Editing a minibinder along a target's strand edge

The starting design is an 83-residue minibinder that lays its first strand alongside a strand of its target, a molybdenum cofactor oxidoreductase dimerisation domain-containing protein from Coriobacteriia. All structures and effects here are computed, with outcomes judged from interface scores rather than experiments.

Target sequence, possibly one domain of the protein: MIGTVLGMVGKEVILKGYAQDFDSAIDSMQFSSDLGQTWTEYPVNHVDEDSNVNWEYSFVPEQVGRYEILIRAVDRNGAVTPEPAHAYVDVREDVEL

Starting binder: LEKLKLILIFFYVDKNGDLTVNFKYKGEDLTKEEEKEIDEFFKEMVEEIVLRYRELREKKGGAVTDEEMRELIKDVVREFLNR

This is the structural model for those sequences.
Amino acid sequence: MIGTVLGMVGKEVILKGYAQDFDSAIDSMQFSSDLGQTWTEYPVNHVDEDSNVNWEYSFVPEQVGRYEILIRAVDRNGAVTPEPAHAYVDVREDVEL
Amino acid sequence: LEKLKLILIFFYVDKNGDLTVNFKYKGEDLTKEEEKEIDEFFKEMVEEIVLRYRELREKKGGAVTDEEMRELIKDVVREFLNR
């Protein structure tokens, strides 16, 4: 089961991870909070020969609800992963202390 | 696992300190049998990440930092890929 990240309206939600492309260096990571309609691009530092990347994505949700964040890597040739990964965020008004 | 083209790992620590790790992979011309092997491989890797996280949290007696978590994941991934 994929765990769900909890968030609160008006508070930054942070997703963290790792990626490795075995064919070519990852040039950037792209994230979508609208099911792939628009993508935010984060360029990556040069951590290469094994082409691995530590990534982090954040956003500030303005509405309660369940968000599906699509995650993909873009290599140096401009190719993107055809099947993005999914992260789920539950945003509530009164989640915590 | 020379057919693997990409792996993605993301992690989350909840308010109770419980770690969740998720993975996604892409491979070239993978058979269903190869996909099953890869799934088991990453399942074992995730279990090792969780185990090391718990040991580190116990040892230091407090929250595991982002730097510590990323180094832990990097070490486990490197070890498993070099098998």

Binder residues K5, I7, I9 and F11 form backbone hydrogen bonds with target F22, Q20, Y18 and K16, respectively. Between them, binder L6, L8 and F10 rest their side chains on the target. The binder's second strand reaches target I2, P82, E83 and A85, while its second helix lies over target K16, Y18, F22 and E56. Each trial edits the working design, meaning the best one so far.

1. What does F11Y do in the binder's first strand? It leaves the score about level and is not kept. Tyrosine, like phenylalanine, lies against target K16 and G17 and retains the backbone bond to K16. The added hydroxyl finds no partner, and binder D66 stops packing against target K16.

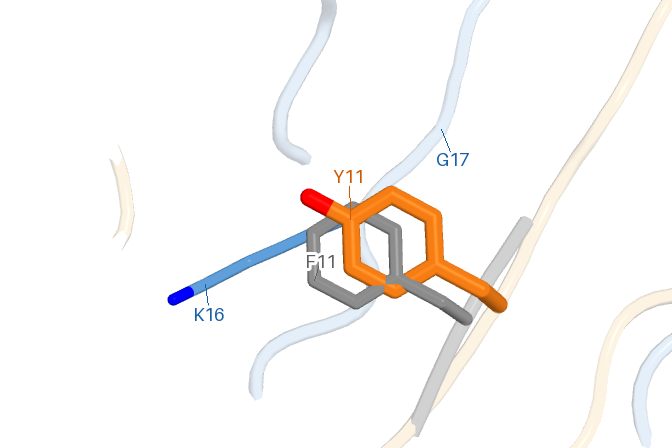
F11Y beside target K16 and G17, with the old side chain in gray, the new one in orange and target residues in blue. Throughout, dashed lines are the polar contacts of just the one model drawn; the text counts only contacts that most of the models share.

2. How does the neighbouring edit F10W fare? The design is more likely to bind, by the model, and W10 joins the working design. Phenylalanine touches only target W55, whereas tryptophan also reaches A85, H86 and A87. Binder L8 gains contact with target I71 too. The larger ring probably covers surface between two target strands that the smaller one leaves open.

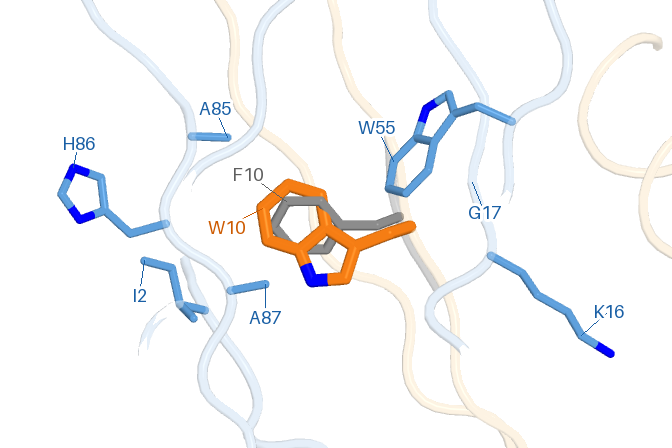
F10W with target residues including W55, A85, H86 and A87.

3. What happens with I7A, in the same strand? The result is inferior by the score, so isoleucine stays. Alanine preserves the backbone bond to target Q20 and still touches F22, but no longer packs against Q20. New contacts from binder L6 and L81 do not compensate, which suggests that isoleucine's bulk adds something beyond strand pairing.

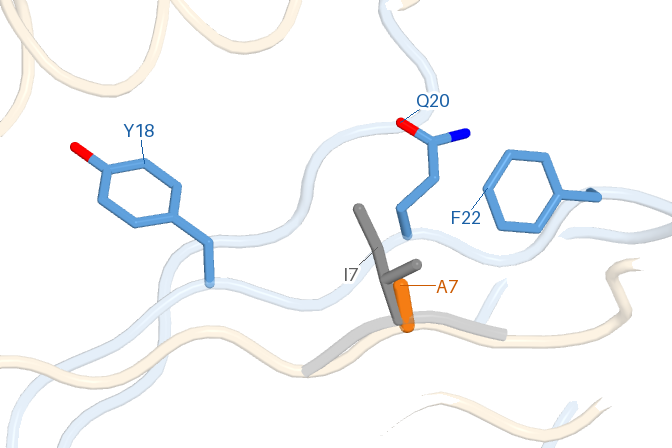
I7A near target Y18, Q20 and F22.

4. Does K43R, in the first helix, make a difference? By the model, binding is about as likely as before, and lysine is retained. Lysine touches target M1, while arginine finds no lasting partner, and binder Y12 gains a hydrogen bond to the backbone of target L6. The contact at the tip of the target chain seems to count for little.

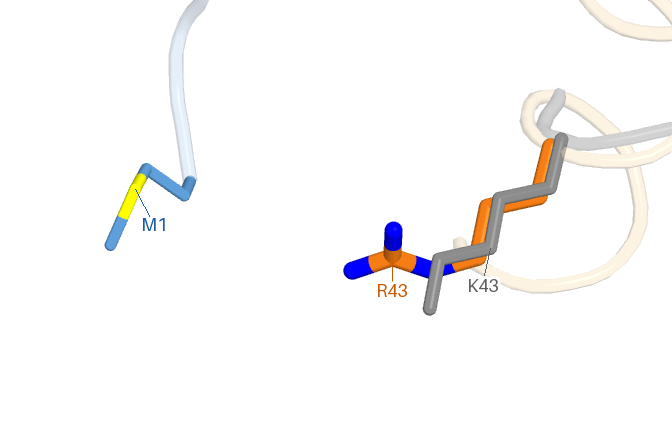
K43R beside target M1.

5. What comes of L8V, back in the first strand? The two versions score much alike, and the working design keeps leucine. Leucine meets target A19 and I71, whereas the shorter valine meets W55 and A85. One set of hydrophobic contacts apparently substitutes for the other.

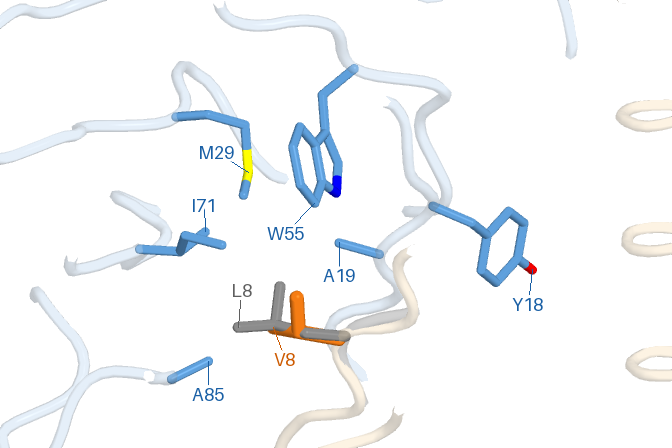
L8V among target residues including A19, W55, I71 and A85.

6. How does the second strand respond to K24I? The model rates this design less likely to bind, and the edit is dropped. Lysine lies against target E83 and A85 and forms a salt bridge with E83. Isoleucine keeps only A85, which binder W10 now stops touching. Removing the positive partner of an acidic residue is a plausible cause.

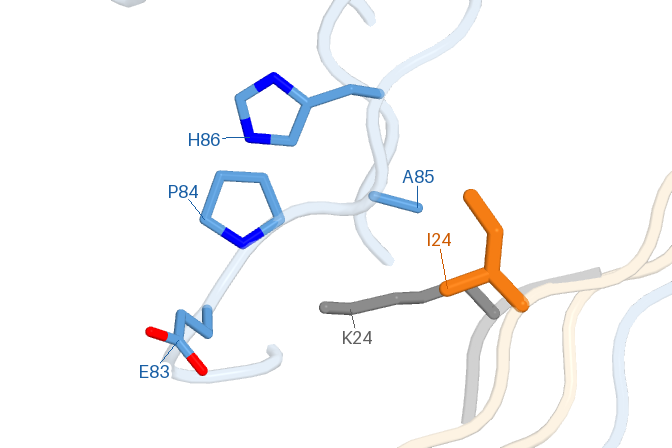
K24I alongside target E83, P84, A85 and H86.

7. What about N22M, on that same strand? The score hardly moves, so asparagine remains. In the working design it touches target I2 and hydrogen-bonds to the backbone of G3. Methionine gives up both interactions and rests against G3 instead, in what looks like an even exchange of polar and nonpolar contact.

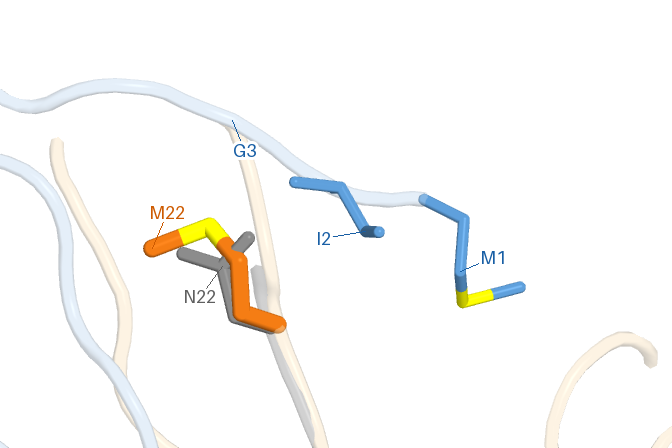
N22M near target M1, I2 and G3.

8. Where does L6H, in the first strand, leave the design? It is inferior by the score, and leucine stays. Both side chains touch target D21 and T81, and the only contact lost is between binder N22 and target I2, so the contacts offer little explanation. A flat, polar ring may simply fit this spot less well than leucine.

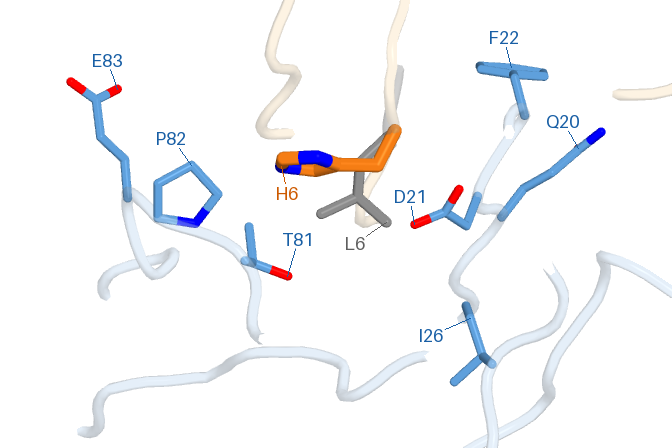
L6H with target residues including D21, I26 and T81.

9. What is the effect of F11K? By the model, the design is far less likely to bind, and the edit is discarded. The backbone bond to target K16 survives, but the ring's packing against K16 and G17 disappears. Binder D66 also stops packing against target K16, and binder R70 loses its bonds to the backbone of target G17 and W55. The likely trouble is that a positive charge replaces an aromatic cover right beside the target's own lysine.

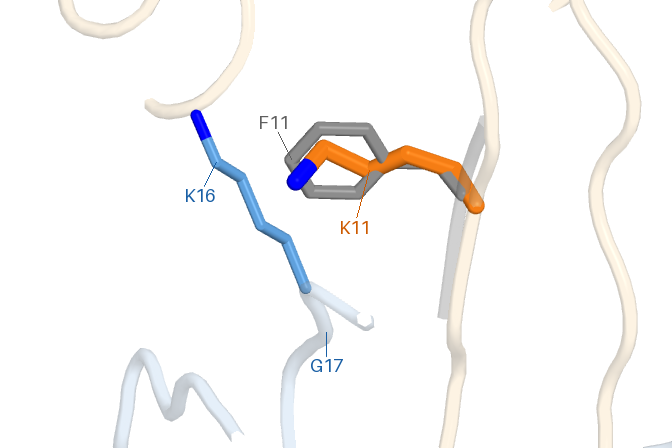
F11K beside target K16 and G17.

10. How does K26N play out in the second strand? It is superior by the score and is carried forward with W10. Lysine touches only target P82. Asparagine fits against T81, P82 and E83 and hydrogen-bonds to the E83 backbone, while binder L6 and L8 add contacts with target A73 and A85, respectively. A short amide seems well suited to this loop's accessible backbone.

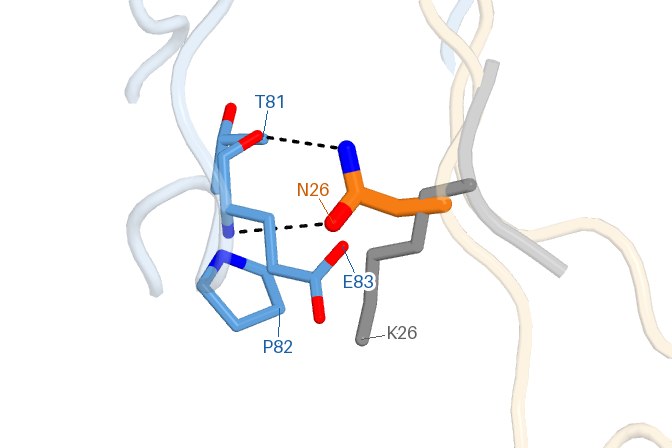
K26N alongside target T81, P82 and E83.

11. Does F11Y behave differently with W10 and N26 in place? It again scores about the same, and phenylalanine stays. Tyrosine reproduces the contacts with target K16 and G17. A few others lapse at no evident cost, including binder L8 with target I71 and the bond from binder R70 to target G17.

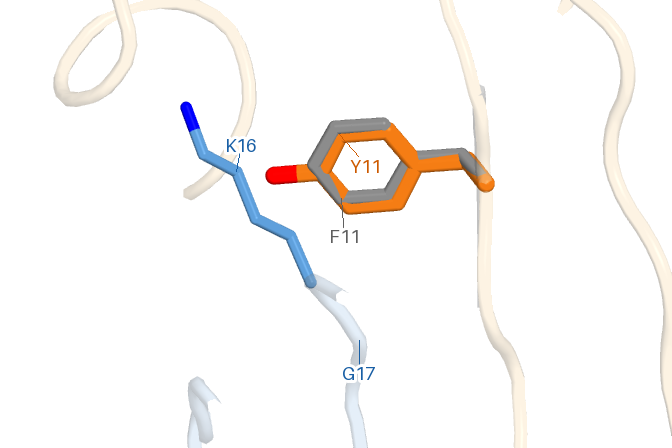
F11Y next to target K16 and G17.

12. What follows from T20N, in the second strand? Binding becomes less likely, by the model, so threonine is kept. Threonine only grazes target G3, and asparagine has no persistent contact. Elsewhere, binder Y12 gains contact with target T4, but binder R70 loses its salt bridge to target E56 and its bonds to the G17 and W55 backbone. The lost salt bridge may matter, though the contacts at position 20 do not explain the result.

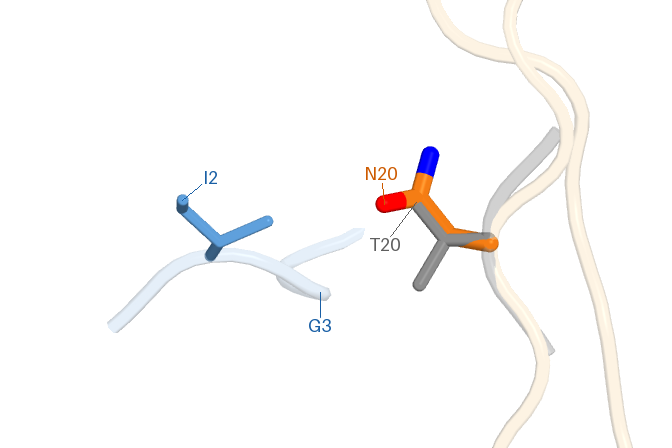
T20N near target I2 and G3.

13. What does E28Y do in the loop after the second strand? The design is more likely to bind, by the model, and Y28 enters the working design. Glutamate has no stable partner, whereas tyrosine lies against target D23 and hydrogen-bonds to it. Binder K5 meanwhile swaps its salt bridge with target D23 for bridges with D21 and D75. The gain may reflect both the new ring contact and the removal of negative charge near an acidic patch.

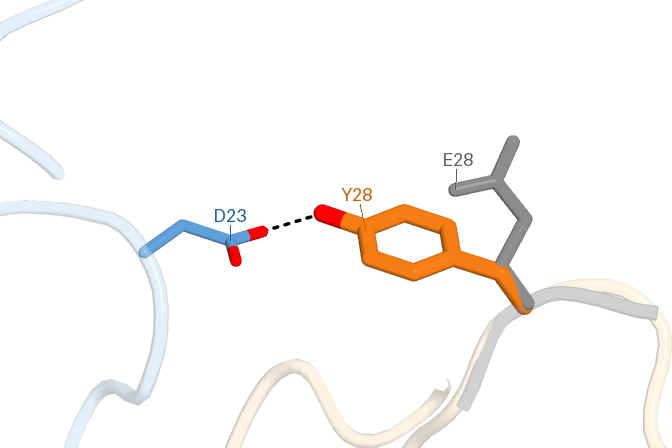
E28Y beside target D23.

14. Does the second-strand edit V21I change anything? The score is essentially unchanged, and valine remains. Valine makes no regular contact with the target, and isoleucine only brushes M1, while binder T20 settles against target G3. Such marginal additions appear too small to register.

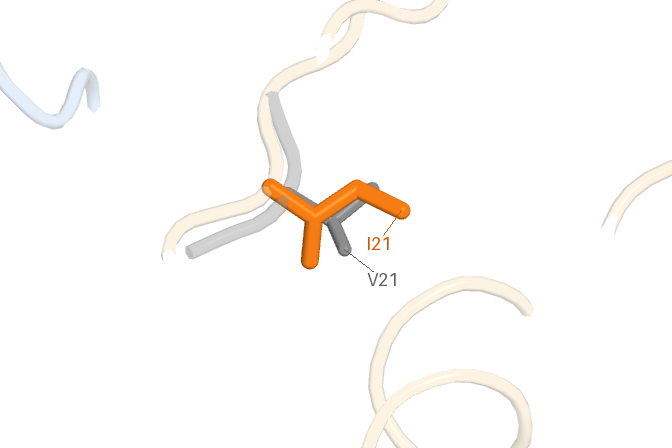
V21I, with no target residue near enough to be drawn.

15. How does F11Y fare now that Y28 is present? The model finds it about as likely to bind, and it is not adopted. The ring still covers target K16 and G17. Binder D66 and R70 lose the same contacts as they do with F11K, this time without penalty. That points to the lysine itself, through its charge or its lack of a ring, as the problem in trial 9.

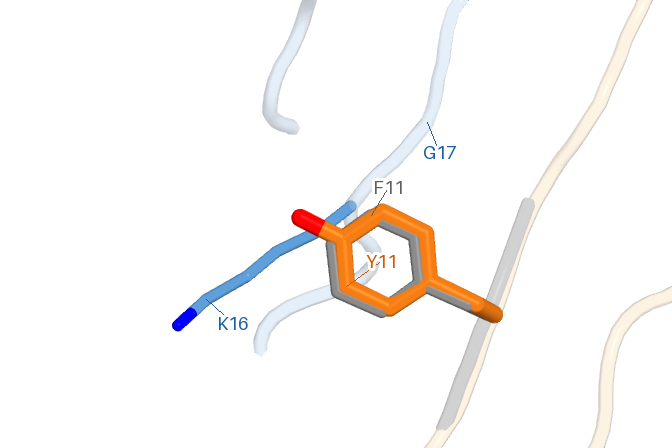
F11Y with target K16 and G17.

16. What happens with R78K, in the second helix? It roughly ties with the working design, which keeps arginine. Neither side chain holds a contact with the target, and the charge is conserved, so the interface presumably has little to respond to.

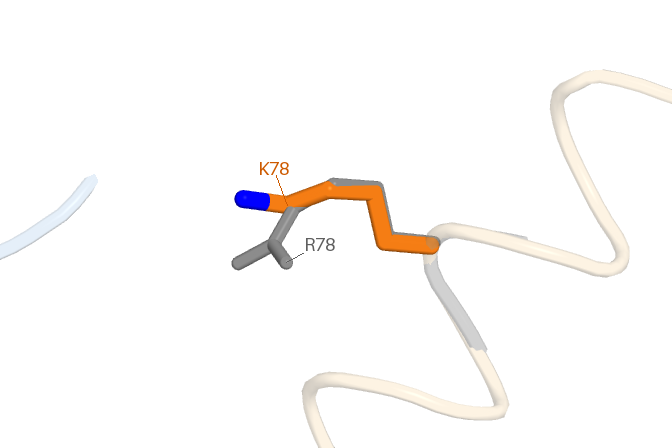
R78K, with no target residue close enough to show.

17. How does K5R affect the start of the first strand? The design is neither superior nor inferior by the score, so lysine stays. Arginine retains the backbone bond to target F22 but loses the packing against D21 and D23 and the salt bridges to D21 and D75. Either those bridges contribute little, or new contacts elsewhere, such as binder L6 with target Q20, offset them.

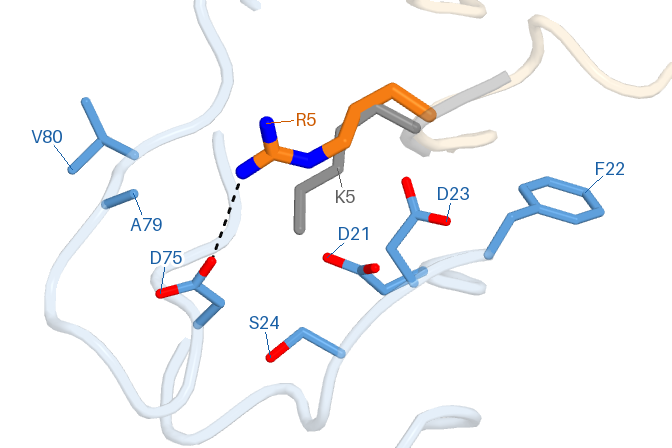
K5R among target residues including D21, F22, D23 and D75.

The best design overall carries F10W/K26N/E28Y. It is far superior to the start by the score, and its interface is predicted with confidence.

Final binder: LEKLKLILIWFYVDKNGDLTVNFKYNGYDLTKEEEKEIDEFFKEMVEEIVLRYRELREKKGGAVTDEEMRELIKDVVREFLNR

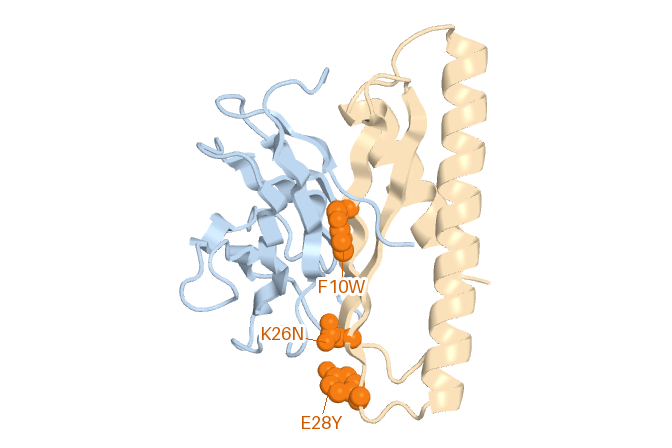
The whole final complex, with the target in pale blue, the binder in pale orange and side chains that differ from the start as orange spheres.

For this target, the predictions favor a binder strand that pairs through positions 5, 7, 9 and 11 with the target's backbone from K16 to F22, and that carries substantial hydrophobic side chains. Binder position 10 does better with tryptophan, which spans target W55 and A85 to A87. Position 11 suits phenylalanine or tyrosine over target K16 and G17. Leucine is preferred to histidine at 6 and isoleucine to alanine at 7, while 8 accepts leucine or valine.

Around that strand, the model favors polar partners for the target's loops: lysine at binder position 24 for the charge of target E83, asparagine at 26 for that residue's backbone, and tyrosine at 28 for target D23. The swaps tried at binder positions 5, 21, 22, 43 and 78 make little difference. The edits to avoid, as predicted, are L6H, I7A, T20N, K24I and above all F11K, which trades a ring for a positive charge beside target K16.